A helical minibinder and its mutants against lipoprotein LpqN

The starting design was a helical minibinder of 85 residues, modelled against lipoprotein LpqN from Pseudoclavibacter. It sat on the target through its first helix, the following loop, and parts of its second and fourth helices. All structures and binding effects described here were predicted by computation, and none was measured.

Target sequence: MSGDQVRRLTLPSGDFPAFPQISIDVPAGWEPLQWAGSVLGARHLVATNGFNPNVLVTIERWPGTISHEDALTVLRQRITQGGGKERSAESSAEGQPSHYVESTQQDPRLGGLEVRSKMVVLHRGPVTEIVTAVGTSTAAQSAHIGKDIAAIVRGLQVEVAS

Starting binder sequence: GMSAADRAIVERALRAYDAFIMRYLFSAGSGDGEVAAMGRFYSRRELEDLRRLARRALRVRGLPAVARYRLDRFLRFLDYFLENS

The binder's first helix lay against a target helix, with R15, D18, A19, I21 and M22 gathered around target R78, I79 and Q81, and D18 forming a salt bridge to target R78. Further along, binder F26 rested on the target's strands, while binder Y24, A28 and E34 surrounded the target loop carrying W35 and A36. The second helix reached target D107 and P108, and the fourth covered the region around target W62 and P63. Each mutant below was compared with the parent sequence, meaning the best design at that point.

1. R73M replaced an arginine in the binder's fourth helix that lay against E60, on a target strand. Computed binding went up, and the mutant became the parent sequence. The methionine made no lasting contact with the target, so the contacts do not explain the gain. The arginine had shown no salt bridge to the glutamate, and its charge may have been worth less than their proximity suggested.

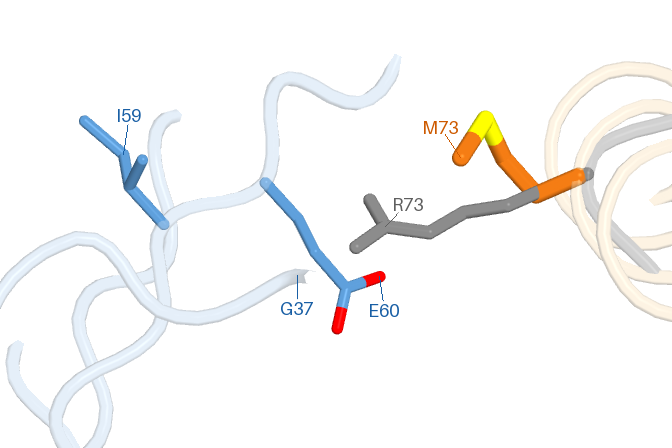
Binder mutation R73M beside target G37, I59 and E60, with the old side chain in gray, the new one in orange and target residues in blue. These views use one predicted model apiece and draw its polar contacts as dashes; some don't hold up in repeat predictions, and the text doesn't count them.

2. In the binder's second helix, E34P removed a glutamate that touched target W35 and A36 and hydrogen-bonded to the backbone of A36. The mutation was predicted to be harmless, but brought no gain and was not kept. Proline held on to target W35 and lost A36, while binder S27 settled against the tryptophan. The glutamate's hydrogen bond therefore seemed dispensable, or at least easily offset.

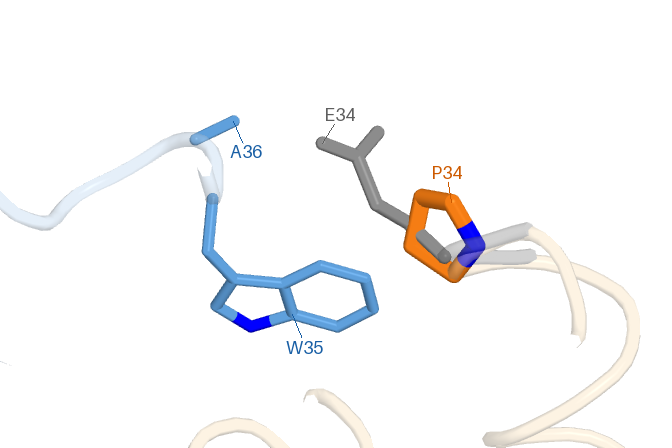
The binder's E34P site with target W35 and A36.

3. Binder R15, in the first helix, leaned on Q81 of the target helix, and R15L exchanged it for a shorter, branched hydrophobic residue. The modelled interaction got weaker, so arginine stayed. Leucine still touched target Q81. Elsewhere, binder S27 gained contact with target W35, and binder E34 lost its hydrogen bond to target A36. Since E34P had shed that bond at no cost, a poorer local fit of leucine seemed the likelier cause, though the contacts did not show one.

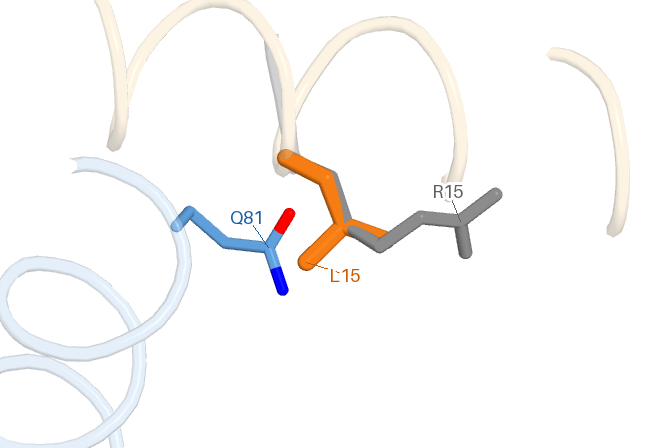
R15L on the binder, next to target Q81.

4. S30G removed the side chain of a serine in the loop after the binder's first helix, where it only grazed target G50, F51 and R109. Computed binding was essentially unchanged, and the parent sequence was retained. Glycine kept the same faint contacts, suggesting that the serine hydroxyl had contributed little to the interface.

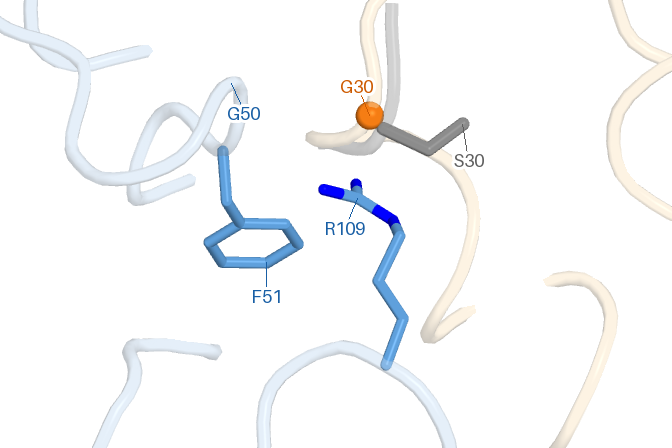
Binder mutation S30G with target G50, F51 and R109.

5. M22I altered a methionine in the binder's first helix that rested against target R78. The mutation was predicted to be very harmful and was dropped. The mutant could not be placed on the target with confidence, which left no new contacts to interpret. Isoleucine is similar to methionine in size but branches at the beta carbon, so it may have crowded the space near the backbone while lacking the reach to lie along the target helix.

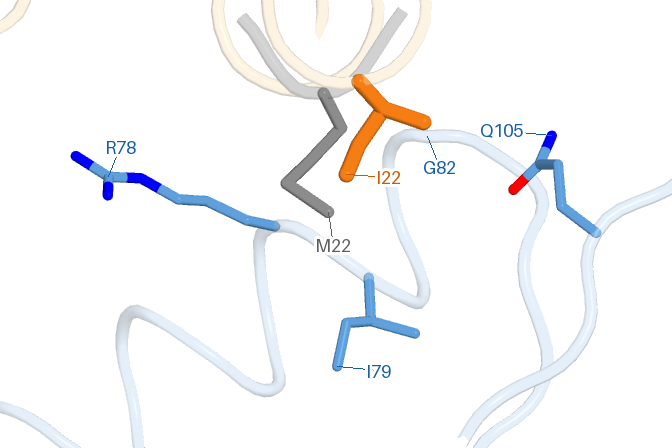
The binder's M22I site among target R78, I79, G82 and Q105.

6. Near the end of the binder's first helix, Y24L replaced a tyrosine that lay against target W35 and A36, with a hydrogen bond from its backbone to W35 and another to the backbone of A36. The modelled interaction got stronger, and Y24L joined R73M in the parent sequence. Leucine preserved the backbone bond to target W35 and the packing against A36, but gave up the tyrosine's other contacts. Binder L25 now reached target L56, and binder F77 met target G37. The smaller side chain plausibly let the surrounding surfaces come closer together.

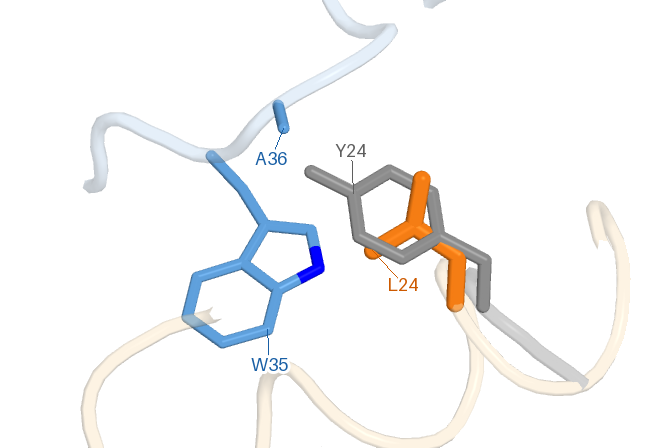
Y24L on the binder, alongside target W35 and A36.

7. E34P was made again, now with leucine at binder position 24. The glutamate still lay against target W35 and A36 and bonded to the A36 backbone. Computed binding held steady, and the mutation was not carried forward. This time proline touched both target residues, without the hydrogen bond. In both backgrounds, simply covering this target loop appeared to be enough.

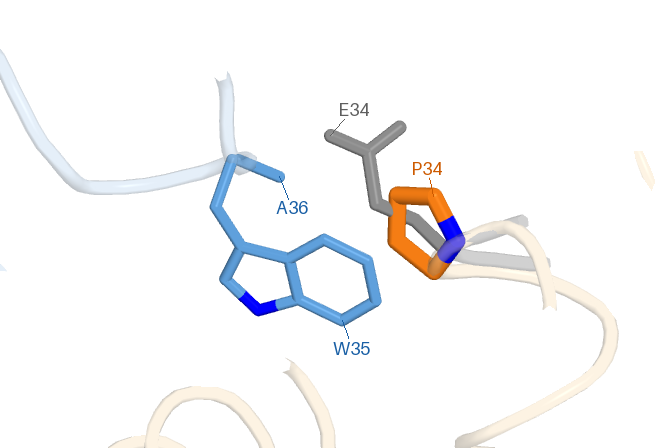
Binder mutation E34P shown against target W35 and A36.

8. G29W put tryptophan into the binder loop, at a glycine whose backbone was hydrogen-bonded to the backbone of target N52. Computed binding went down sharply, and glycine was retained. The tryptophan found target F51, R109 and L110, and binder S30 picked up a hydrogen bond to target N52. However, the original backbone bond was gone, as was the contact between binder A28 and target L56. The large ring probably shifted the loop out of its seat, at a cost the new contacts could not repay.

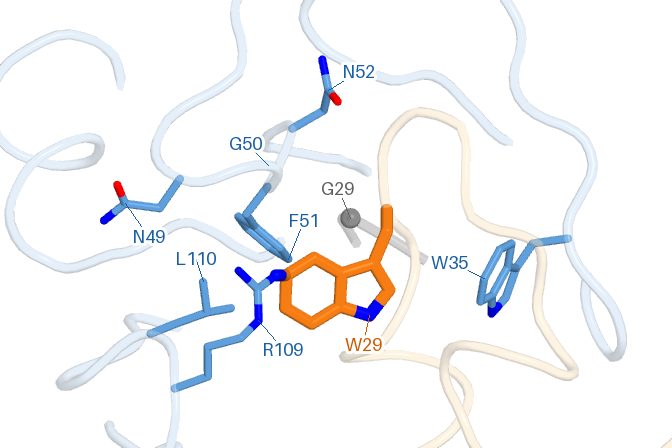
The binder's G29W site with nearby target residues, including F51, N52, R109 and L110.

9. Binder L24 touched target A36 and bonded through its backbone to target W35, and L24K introduced a positive charge there. The modelled interaction got much weaker, so the parent sequence kept leucine. No reliable bound arrangement emerged for the mutant. A reasonable inference is that lysine's charged tip was costly to hold beside this largely nonpolar target loop.

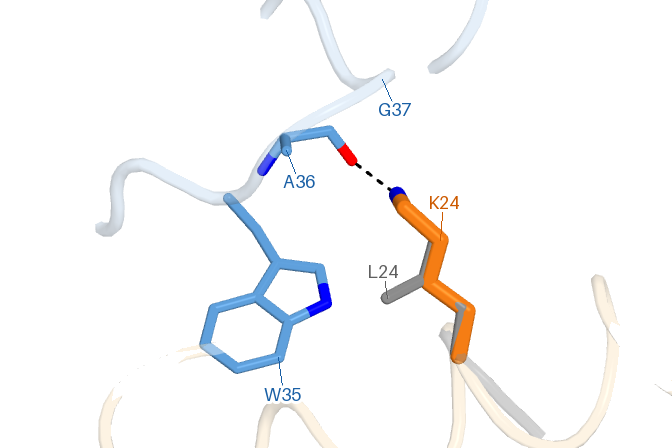
L24K on the binder, near target W35, A36 and G37.

10. At the end of the binder's first helix, S27A took the hydroxyl off a serine that just brushed target W35. The change was predicted to be harmless, and the parent sequence stayed as it was. Alanine was equally peripheral to the tryptophan. Binder L25 gained target V134 and binder F26 gained target T136, while binder A28 lost target L56, so the small shifts over the strands may have cancelled out.

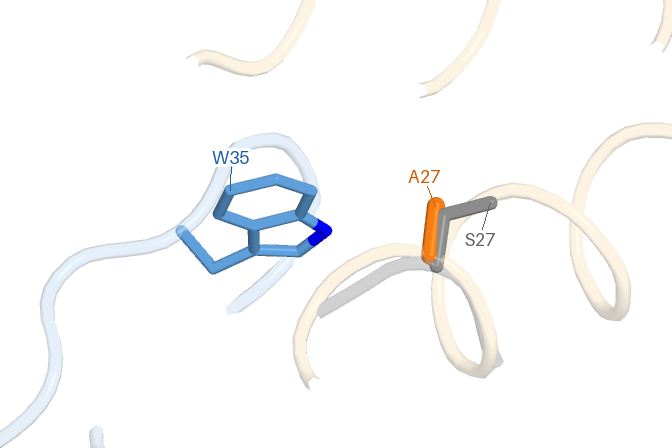
Binder mutation S27A beside target W35.

11. R15K swapped the binder arginine lying against target Q81 for another long, positively charged residue. The modelled interaction was about as strong as before, and the mutation was not adopted. Lysine maintained the contact with target Q81, and binder I21 came against target R78. Arginine's guanidinium group was apparently not required.

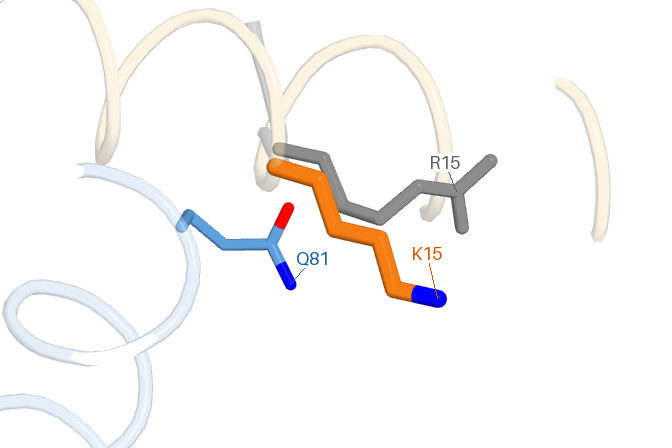
The binder's R15K site with target Q81.

12. A28F enlarged an alanine in the binder loop that was tucked against target W35 and the strand residue L56. Computed binding went down steeply, and the mutant was discarded. Its position on the target was too uncertain to assign contacts. Most likely the space that suited a methyl group could not take a phenyl ring without pushing the loop away.

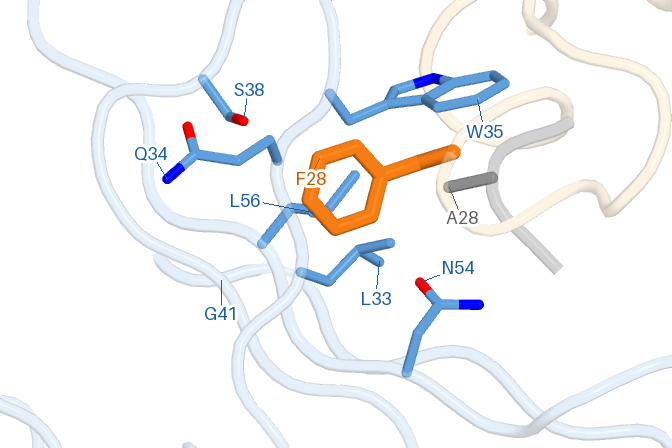
The binder's A28F mutant laid onto the parent sequence's pose, with target residues including L33, W35, N54 and L56.

13. Binder F26, late in the first helix, rested on Q105 and V115 of the target's strands, and F26T replaced its ring with a small side chain bearing a hydroxyl. This was predicted to be helpful, and F26T entered the parent sequence alongside R73M and Y24L. Threonine kept both contacts and added a hydrogen bond to target Q105. Binder I21 gained target R78 and binder L24 gained packing against target W35, although binder L25 lost target L56. Threonine probably suited this mixed surface, offering a hydroxyl to the glutamine and a methyl group to the valine.

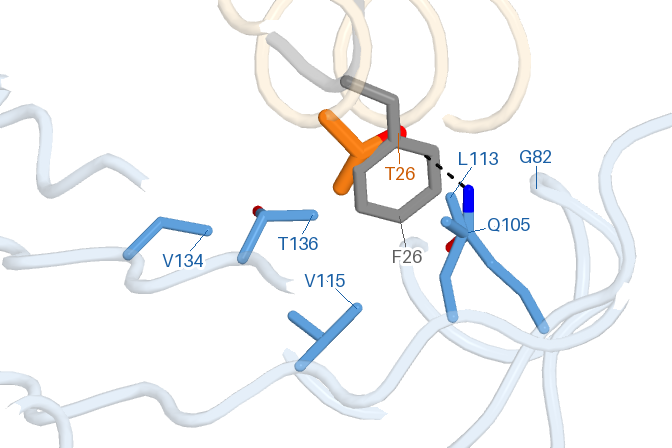
F26T on the binder, with target residues including Q105, L113, V115 and T136.

14. G29P placed proline at the binder loop glycine that paired with the backbone of target N52. The modelled interaction got weaker, and the mutation was rejected. Proline touched target R43, N52 and N54, but the backbone hydrogen bond disappeared and binder A28 left target L56. Tryptophan had caused the same losses, which suggested that glycine's small size and backbone freedom allowed the loop to sit close. Proline also lacks an amide hydrogen to donate.

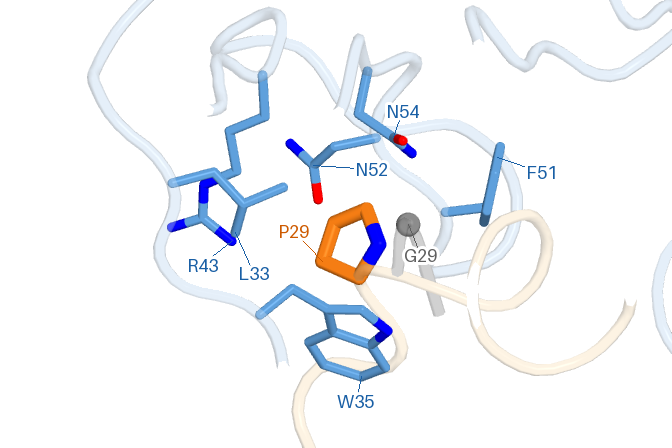
Binder mutation G29P among target residues including R43, F51, N52 and N54.

15. R15M put an uncharged, unbranched side chain in place of the binder arginine beside target Q81. Computed binding stayed about level, so the parent sequence was unchanged. Methionine made the same contact, and nothing shifted elsewhere in the interface. With arginine, lysine and methionine comparable and leucine poorer, length and flexibility seemed to matter more here than charge.

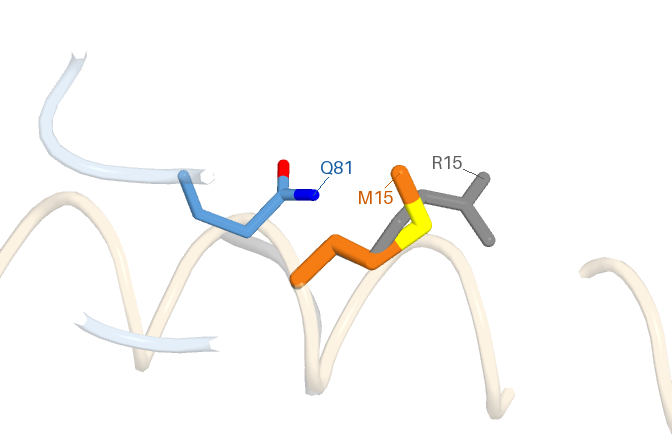
R15M on the binder, shown with target Q81.

16. L24K was repeated in the parent sequence containing T26, where binder L24 lay against both target W35 and A36. It was predicted to be harmful and was not kept. Lysine retained the backbone bond to target W35, touched A36 and hydrogen-bonded to the A36 backbone, but no longer packed against the tryptophan. Tyrosine had also bonded to that backbone and also ranked below leucine, so a compact nonpolar fit appeared more valuable than the extra bond.

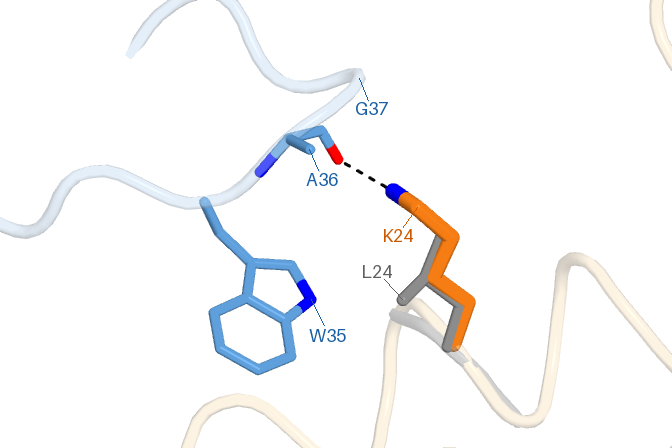
The binder's L24K site with target W35, A36 and G37.

17. M22F introduced an aromatic ring where the binder methionine lay along R78, I79 and G82 of the target helix. The modelled interaction hardly changed, and methionine stayed. Phenylalanine kept those contacts and extended to target Q105 and V115, but binder T26 lost both its hydrogen bond and its packing with Q105. The two binder positions seemed to compete for that glutamine. Tolerance of a ring also suggested that isoleucine's difficulty had been shape more than bulk.

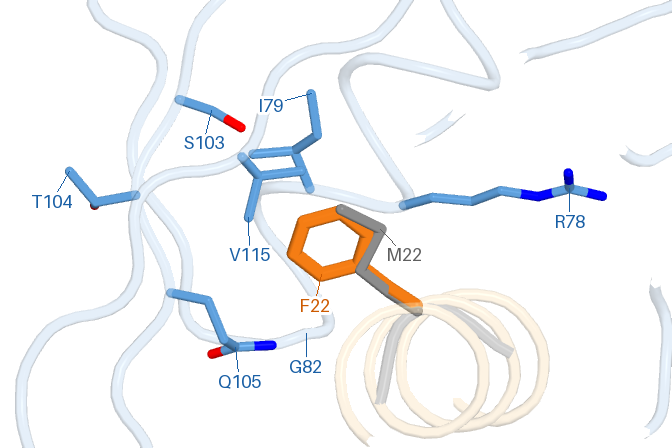
Binder mutation M22F with target residues including R78, I79, G82, Q105 and V115.

18. Just before the binder's second helix, G33L added a hydrophobic side chain to a loop glycine in only glancing contact with target W35. The mutation was predicted to be harmless but was not taken up. Leucine engaged the tryptophan no more than glycine had. Unlike binder G29, this glycine apparently had room for a side chain and little to gain from one.

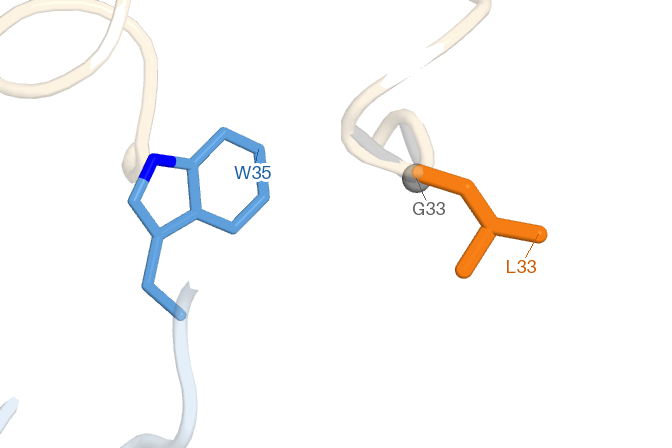
G33L on the binder, near target W35.

The best design overall carried R73M, Y24L and F26T. Its computed binding was far stronger than that of the starting design, and its interface was predicted with confidence.

Final binder sequence: GMSAADRAIVERALRAYDAFIMRLLTSAGSGDGEVAAMGRFYSRRELEDLRRLARRALRVRGLPAVARYRLDMFLRFLDYFLENS

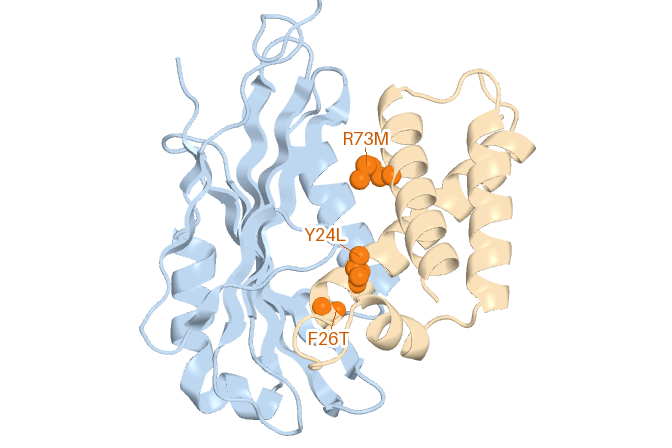
The whole final complex, with the target in pale blue, the binder in pale orange and the side chains that differ from the start as orange spheres.

The predictions favored a binder that fitted closely around target W35 and onto the neighboring strands. That meant a compact nonpolar leucine at binder position 24, a threonine able to hydrogen-bond to target Q105 at 26, a small alanine at 28, and a glycine at 29 to pair with the backbone of target N52. Along the target helix, they favored a hydrophobic residue with some reach at binder position 22, either methionine or phenylalanine, and a long, flexible side chain at 15. Methionine was preferred to arginine at binder position 73, for no evident structural reason. The salt bridge from binder D18 to target R78 and the fourth helix's contacts around target W62 persisted, but the residues making them were not varied.

Binder positions 27, 30, 33 and 34 tolerated the substitutions tried without predicted benefit. The changes to avoid, according to the models, were leucine at binder position 15, isoleucine at 22, lysine at 24, a large ring at 28 or 29, and proline at 29. On this surface, extra contacts from a bigger side chain brought no predicted gain when they displaced an existing hydrogen bond.